Designing a minibinder against a SAM-dependent methyltransferase

The site on this SAM-dependent methyltransferase poses a problem of mixed chemistry. Aromatic and aliphatic side chains lie among acids, glutamines and exposed peptide groups, spread over strands, loops and a helix. A binder must cover the nonpolar surface while compensating any polar groups that it strips of water.

Target sequence: MEICGSAYERQKVRNENDFYPTPHSIVKLLANYSEWESLYVWEPCAGDFRLVEALQTRDYKVIATDLDQGQDFFDFKEAPCPHLMTNPPFKMIRPFIDHAFAIGVERMVLVCPKRLWACKKGWEQFHRHRPARFINLNWREDYLGKGGSPDRALAISIWESPNASRCQYEVWSKPYE

Starting binder, 76 residues in three helices: GERRRTFERILELLERLFRRVASGLISFLSPKFLEKIRRMAVRAFRSGDSRRLRVIARFLQTHLDLNEENLARRAQ

The predicted pose of the binder on its target:
């Protein structure tokens, strides 16, 4: 069962792979994740390069691909590098996680729904691919008429291995302007 | 100037990457993606956006560097 609100939202999710620009607040959070500086990091949902640009300010070695340009994440048989950071399309997030680890991703940072783990499919996937950290963000993003995400409550899941022995729960506040 | 030099470097990197994609030496890029990057570079050059040109140049160099590292590993 998918976690969707209105019929409009469910229809939009079913009708296409929606690209949503990563909100500036989330880009700042991901760019401040400095544990992978000097390492290659794969952004498979590059879109307009917003996250790519922010990470390069921090000396990440960014490898980017994009579905819209014929590089379907699900067609990769091997990850270009073992570190992945992105804001994936939420309608495909469960198969995204499984595929990432199947093709050799070892460490991953994802923007995700807060309720990602709060259902049967979520529990099962949490058992086989437990993140090391799950970070509840204490604000909602508002995308008024811009083709971005609807107003949503978001979280960050962080893996340091394909399946952590335990998951640390954290709450973060909105980053500075 | 510097902006033109950066743009010329981008075109050289794109040509090298296109050749590697076409010859099958690089699997994590596509011609369509490289064309998107070319269009972004042209737009940035025409608008005078030197910061974006530098980002694009570094981005392309990183992809080339990873490909060269992968090829060297396979040659061992």
């Amino acid at each position: 069962m998918e976690i969707c609100g209105s019929a409009y939202e469910r229809q939009k999710v079913r009708n296409e792979n929606d690209f949503y620009p990563t909100p500036h607040s989330i880009v700042k959070l991901l760019a401040n994740y400095s544990e992978w500086e000097s390492l290659y990091v794969w952004e498979p949902c590059a879109g307009d390069f917003r996250l790519v640009e922010a990470l390069q300010t921090r000396d990440y070695k960014v490898i980017a691909t994009d579905l819209d340009q014929g590089q379907d994440f699900f067609d990769f048989k091997e990850a270009p590098c073992p570190h992945l950071m992105t804001n994936p399309p939420f309608k495909m997030i469960r198969p995204f996680i499984d595929h990432a680890f199947a093709i050799g991703v070892e460490r991953m940072v994802l923007v995700c729904p807060k309720r990602l783990w709060a259902c049967k499919k979520g529990w099962e996937q949490f058992h086989r691919h437990r993140p090391a950290r799950f970070i509840n963000l204490n604000w909602r993003e508002d995308y008024l008429g811009k083709g971005g995400s609807p107003d949503r409550a978001l979280a960050i899941s962080i893996w340091e291995s394909p399946n952590a022995s335990r998951c640390q729960y954290e709450v973060w506040s909105k980053p500075y302007e | 100037g510097e902006r033109r030099r950066t743009f010329e470097r981008i075109l050289e990197l794109l040509e090298r990457l296109f050749r590697r994609v076409a010859s099958g030496l690089i699997s994590f890029l596509s011609p369509k993606f490289l064309e998107k990057i070319r269009r972004m570079a042209v737009r940035a050059f025409r608008s005078g956006d030197s910061r974006r040109l530098r980002v694009i140049a570094r981005f392309l160099q990183t992809h080339l560097d990873l490909n060269e590292e992968n090829l060297a590993r396979r040659a061992q």

All structures and binding effects described here come from computation, and none is an experimental observation. Each mutant is made from, and compared with, the parent sequence, meaning the best design up to that point. Replacements are always in the binder.

1. R39Y+R51N removes two arginines at the rim: R39 in helix 2 grazes target Q69, and R51 in helix 3 grazes target E53. The mutant ranks lower. Neither new residue keeps a steady contact, although binder F28 gains packing against target F76. The loss of positive charge beside an acidic surface may be responsible.

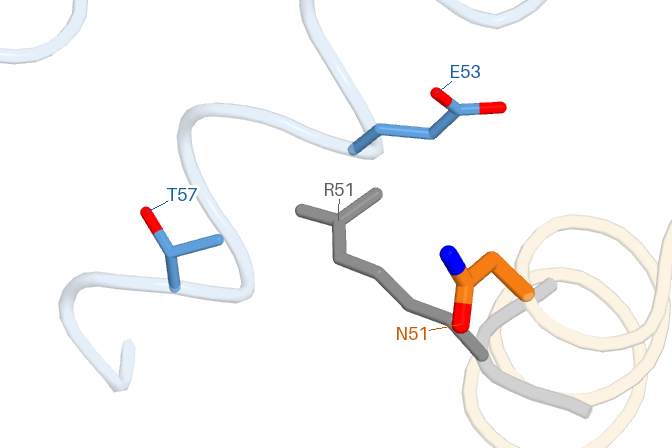
R51N with target E53 and T57; in the close-ups, the old side chain is gray, the new one orange and target residues blue. Dashes in these pictures mark polar contacts in a single prediction; the text follows the consensus of the predictions, so the two can differ.

2. F33Y+F59Y adds a hydroxyl to two interface rings. F33 in helix 2 lies against target F49, A64, T65, D66, Q69 and Q71, and F59 in helix 3 against target F49, V52 and A64. Computed binding goes down sharply, and no reliable binding geometry emerges. Burying a hydroxyl may cost space or hydration, though the penalty cannot be assigned to either ring.

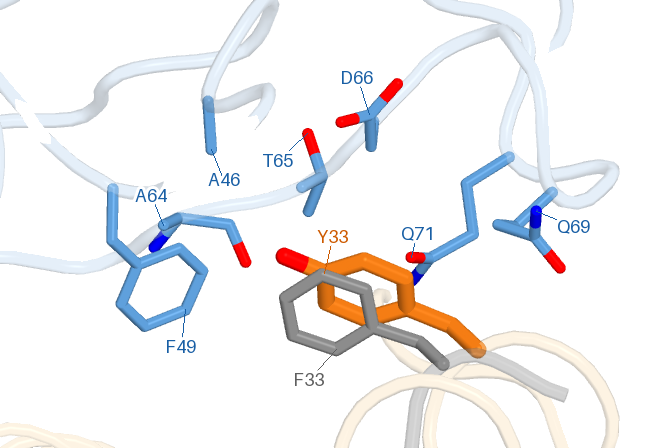
F33Y among target F49, A64, T65, D66, Q69 and Q71.

3. R52K+L66V alters helix 3, where R52 brushes target D48 and L66 rests on target Y40, I63 and P80. This pair is expected to reduce affinity greatly, and the binder can no longer be placed with confidence. Both replacements look conservative, but valine is shorter than leucine and less suited to a helix, so it may cover this nonpolar patch poorly.

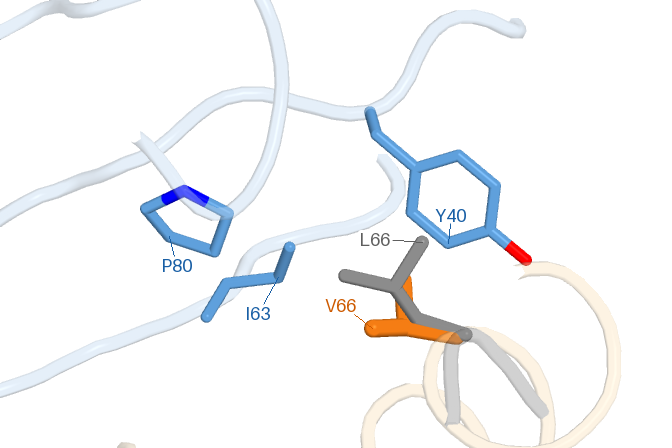
L66V beside target Y40, I63 and P80.

4. K32E+D65I reverses one charge and removes another. K32 in helix 2 hydrogen-bonds to the backbone of target D68 and leans on target Q69, while D65 in helix 3 just reaches target Y40. The mutant ranks far lower, with no dependable model of the complex. Repulsion between E32 and the target's acidic loop is a plausible contributor.

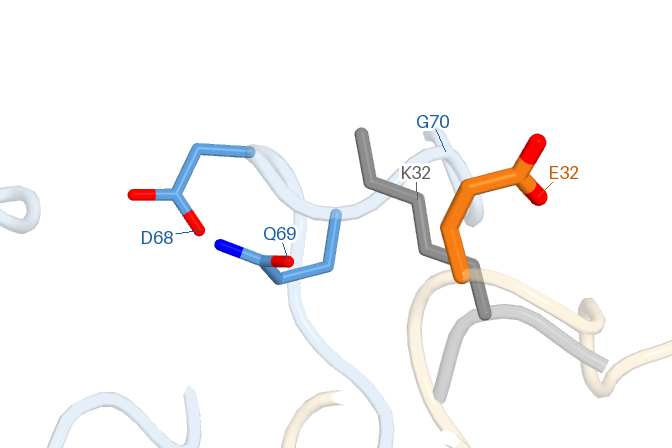
K32E next to target D68, Q69 and G70.

5. K32N+E69Y puts a neutral amide in place of the same lysine and replaces E69 of helix 3, which touches and hydrogen-bonds to target Y40. Computed binding goes down steeply. The arrangement of the chains is uncertain, so new contacts offer no explanation, but the loss of either original hydrogen bond could matter.

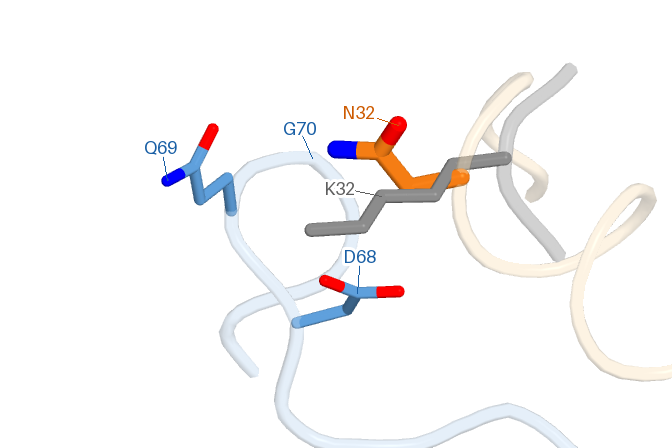
K32N next to target D68, Q69 and G70.

6. L11A+F33N shortens L11 in helix 1, which has no lasting target contact, and removes the ring that sits between target F49 and the stretch from A64 to Q71. The mutant ranks higher and becomes the parent sequence. A11 stays out of contact, but the binder shifts: N33 hydrogen-bonds to target D72 and meets target F76, binder K32 forms salt bridges with target D72 and D75, and binder R52 reaches target F49. Binder F28 and S30 give up their hydrogen bonds to target Q71 and Q69. A small amide may suit this polar loop better than a phenyl ring, although a contribution from L11A cannot be excluded.

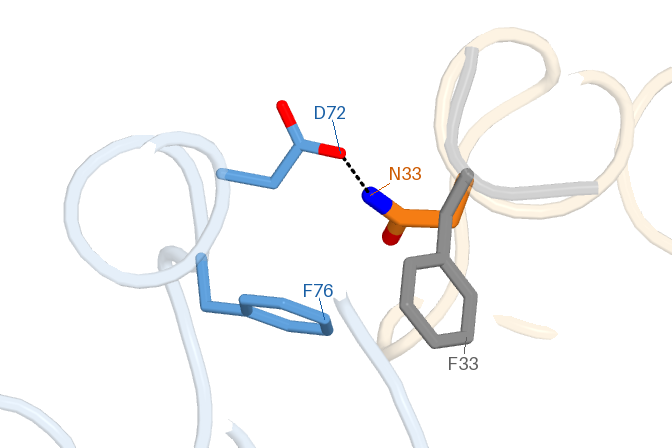
F33N with target D72 and F76, the old binder superimposed on the new pose.

7. F59H+L66F changes two nonpolar residues of helix 3: F59, now against target F49 and A64, and L66, against target Y40, I63 and P80. The pair is expected to reduce affinity substantially. H59 adds contact with target I63 and a hydrogen bond to the backbone of target A64, and F66 extends to target C81. Elsewhere, binder K32, R52 and V55 lose contacts with target D75, F49 and V52, respectively. The new hydrogen bond may not repay the cost of burying a polar imidazole.

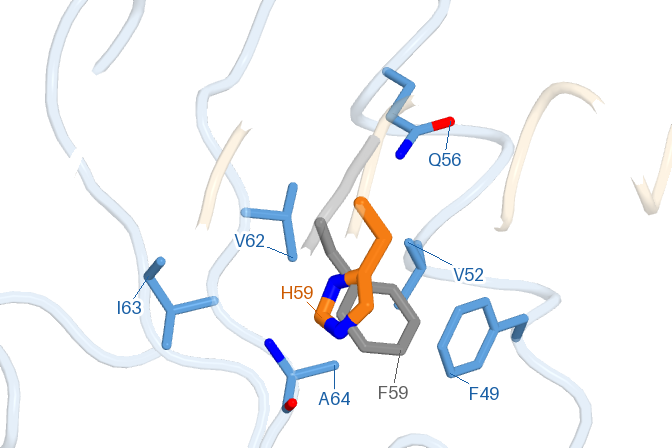
F59H among target F49, V52, V62, I63 and A64.

8. S27D+F59Y replaces a loop serine that hydrogen-bonds to target E78, along with the ring on target F49 and A64. Computed binding goes down markedly. D27 has no steady partner, while Y59 keeps the packing and hydrogen-bonds to the backbone of target A64. Binder K32 loses its salt bridges, and binder R52 gains one with target E53. Repulsion of D27 by target E78 and burial of the tyrosine hydroxyl are both possible costs.

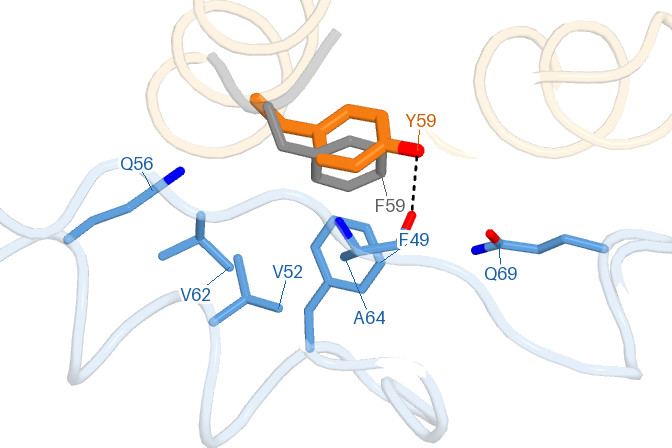
F59Y with target F49, V52, V62, A64 and Q69.

9. F28I+F59K exchanges the loop residue F28, which rests on target P80, and the F59 ring on target F49 and A64. The mutant ranks far below the parent sequence, and its placement on the target is unreliable. A likely difficulty is that the lysine charge must shed water to occupy a nonpolar site.

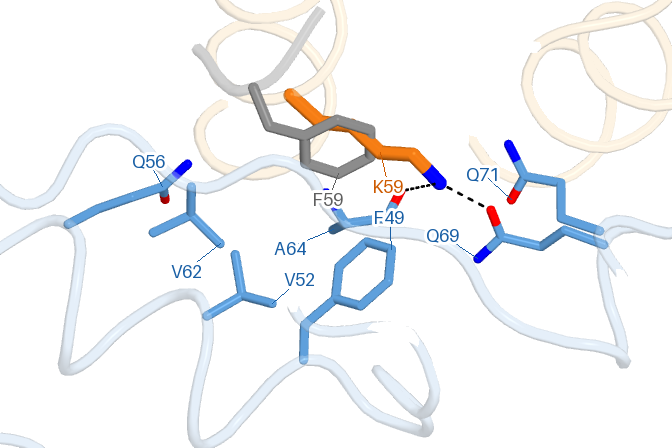
F59K among target F49, V52, Q56, V62 and A64.

10. F28V+F59Y changes the same rings, the first facing target P80 and the second target F49 and A64. Computed binding goes down. V28 touches target F76 and P80, and Y59 again bonds to the backbone of target A64, while binder K32 loses its salt bridges and binder R52 leaves target F49. The penalty is smaller than in the other F59Y mutants, which suggests that the accompanying replacement matters too.

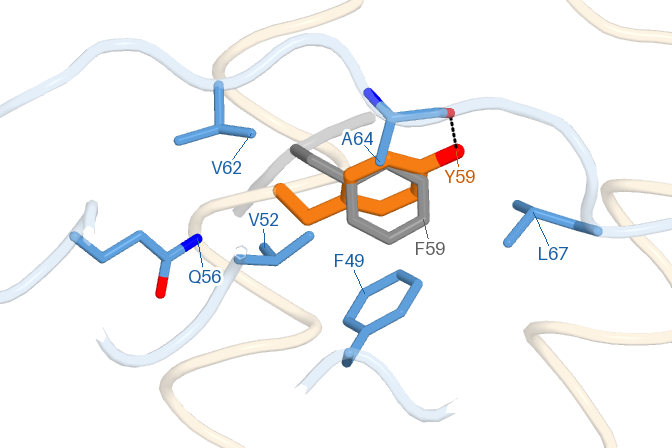
F59Y with target F49, V52, V62, A64 and L67.

11. K32A+F59H removes the lysine paired with target D72 and D75 and alters the ring on target F49 and A64. A large reduction in affinity is expected. A32 makes no stable contact, binder R52 leaves target F49, and H59 repeats its contacts from mutant 7. Histidine and tyrosine at position 59 consistently gain a hydrogen bond in mutants that rank lower, suggesting a preference for plain hydrocarbon, though neither is tested alone.

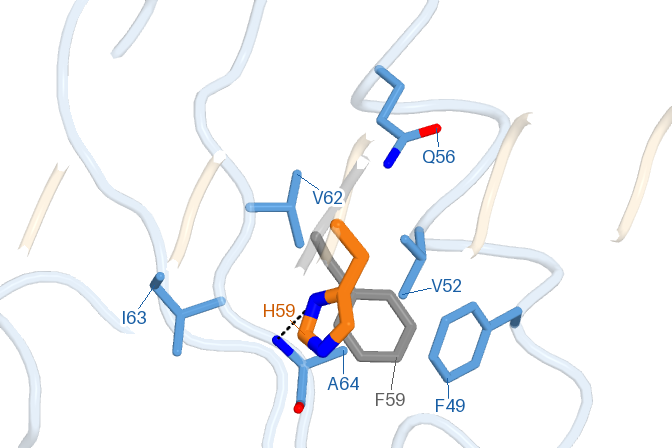
F59H with target F49, V52, Q56, V62, I63 and A64.

12. R51V+R58Y replaces two arginines of helix 3. R51 forms a salt bridge with target E53, and R58 lies along target Q56 and hydrogen-bonds to its backbone. The mutant ranks lower. V51 hardly reaches target E53, and Y58 retains the packing without the hydrogen bond. This edge of the site seems to favor long, charged hydrogen-bond donors.

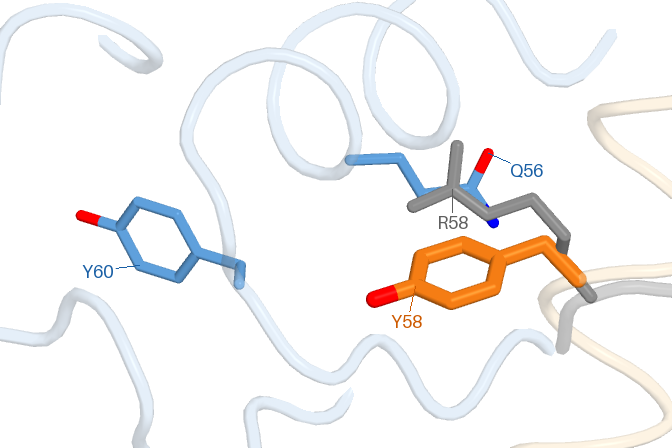
R58Y beside target Q56 and Y60.

13. K36H+E69I changes K36 in helix 2, which pairs with target D72, and E69, the hydrogen-bond partner of target Y40. Computed binding goes down by a wide margin. H36 only skims target D66 and D68, I69 merely rests on target Y40, and binder K32 loses its salt bridge to target D75. The remaining packing apparently cannot substitute for the lost polar interactions.

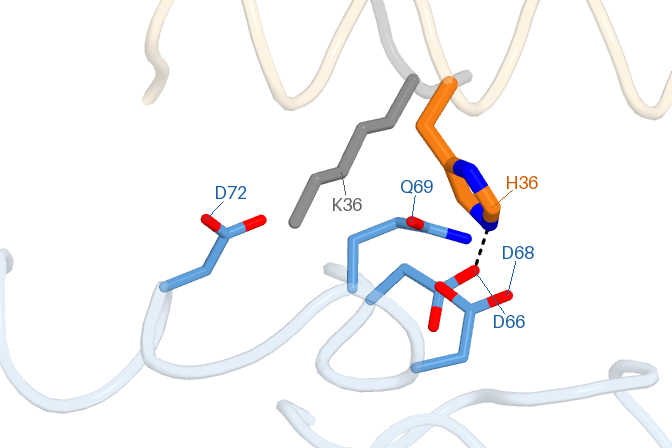
K36H near target D66, D68, Q69 and D72.

14. F59L+L66Y replaces the ring on target F49 and A64 and the leucine on target Y40, I63 and P80. The pair is expected to enhance affinity, and it joins L11A+F33N in the parent sequence. Both positions keep their partners, while L59 adds target V62 and Y66 hydrogen-bonds to the backbone of target P80. Binder I37 and H63 also gain packing on target F49 and A64, respectively. Leucine may fit the nonpolar patch more closely, and tyrosine may add a polar bond without sacrificing coverage, but their shares are not separated. The K32 salt bridges and the contact of binder R52 with target F49 disappear here too, so those losses alone are unlikely to explain the earlier declines.

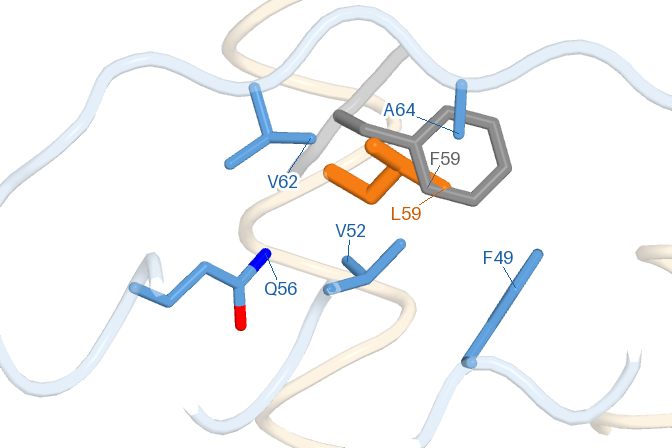
F59L among target F49, V52, Q56, V62 and A64.

15. E15D+V42A shortens side chains in helices 1 and 2, neither in steady contact with the target. Computed binding is essentially unchanged, and the parent sequence is retained. D15 and A42 also stay clear of the interface, which probably explains the tolerance.

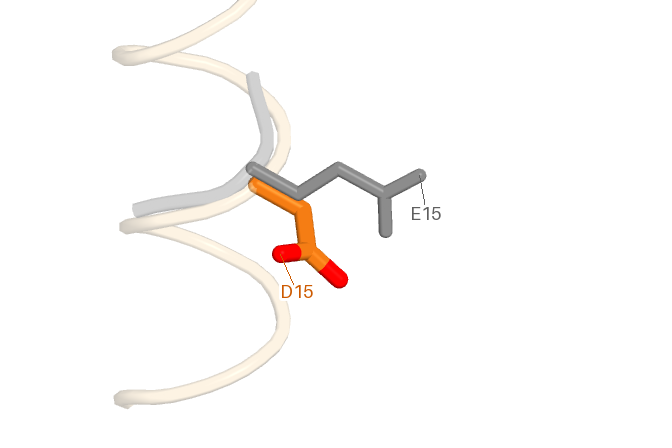
E15D, with no target residue near enough to be drawn.

16. K32G+T62F removes the side chain lying on target Q69 and enlarges T62 of helix 3, which sits against target Y40 and K61. The mutant ranks much lower. G32 scarcely touches target Q69, whereas F62 keeps the old contacts and adds target V62. These changes do little to explain so large a drop; glycine may destabilize helix 2, or the ring may crowd the target's strands.

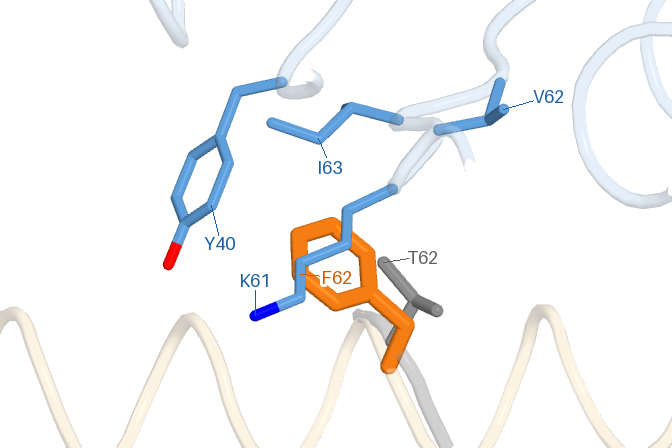
T62F against target Y40, K61, V62 and I63.

17. K32R+R51A changes the lysine on target Q69 and the arginine paired with target E53. The mutant ranks about level with the parent sequence and is not carried forward. R32 forms a salt bridge with target D68, A51 loses contact, and binder I37 trades target F49 for target L67. The gained and lost ion pairs may offset each other, or both may be worth little at the solvent-exposed rim.

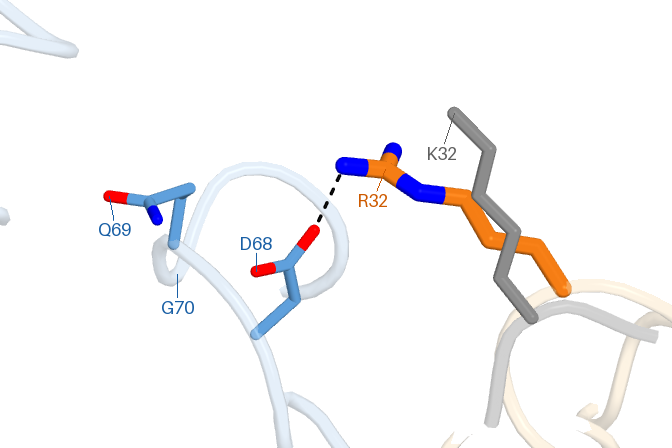
K32R next to target D68, Q69 and G70.

The best design overall is mutant 14, which carries L11A+F33N+F59L+L66Y. It ranks far higher than the starting binder, and its interface is predicted with confidence.

Final sequence: GERRRTFERIAELLERLFRRVASGLISFLSPKNLEKIRRMAVRAFRSGDSRRLRVIARLLQTHLDYNEENLARRAQ

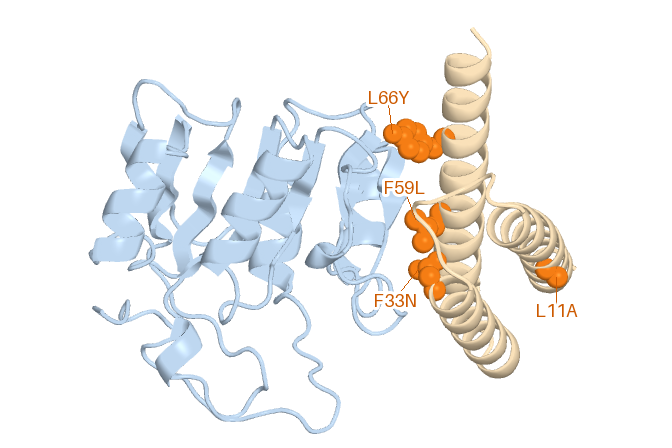
The final complex, with the target pale blue, the binder pale orange and the side chains that differ from the start as orange spheres.

The predictions favor a binder that covers two nonpolar patches, chiefly with helix 3. At the first, binder L59 meets target F49, V62 and A64, with binder I37, M40 and I56 also gathered around the F49 ring. At the second, binder Y66 covers target Y40, I63 and P80 and bonds to the backbone there, assisted by binder F28. Between them, binder T62 rests on target Y40 and K61, and binder H63 hydrogen-bonds to the backbone of target A64. The preferred combination is an aliphatic side chain at 59 with a hydrogen-bonding aromatic at 66.

Around this core, the predictions favor polar side chains: a small amide at binder position 33 for the target loop containing Q69 and Q71, arginine at 58 for target Q56 and D59, and glutamate at 69 for target Y40. Basic residues at binder positions 32, 36 and 51 suit the acidic rim, although individual salt bridges can be exchanged or lost.

Because the replacements come in pairs, the cautions are inferences. The lower-ranked mutants argue against polar or charged groups at binder position 59, valine at 66, a bulky ring at 62, acids at 27 or 32, glycine at 32, and loss of the glutamate at 69. An added hydrogen bond or a larger contact surface does not by itself ensure better computed binding.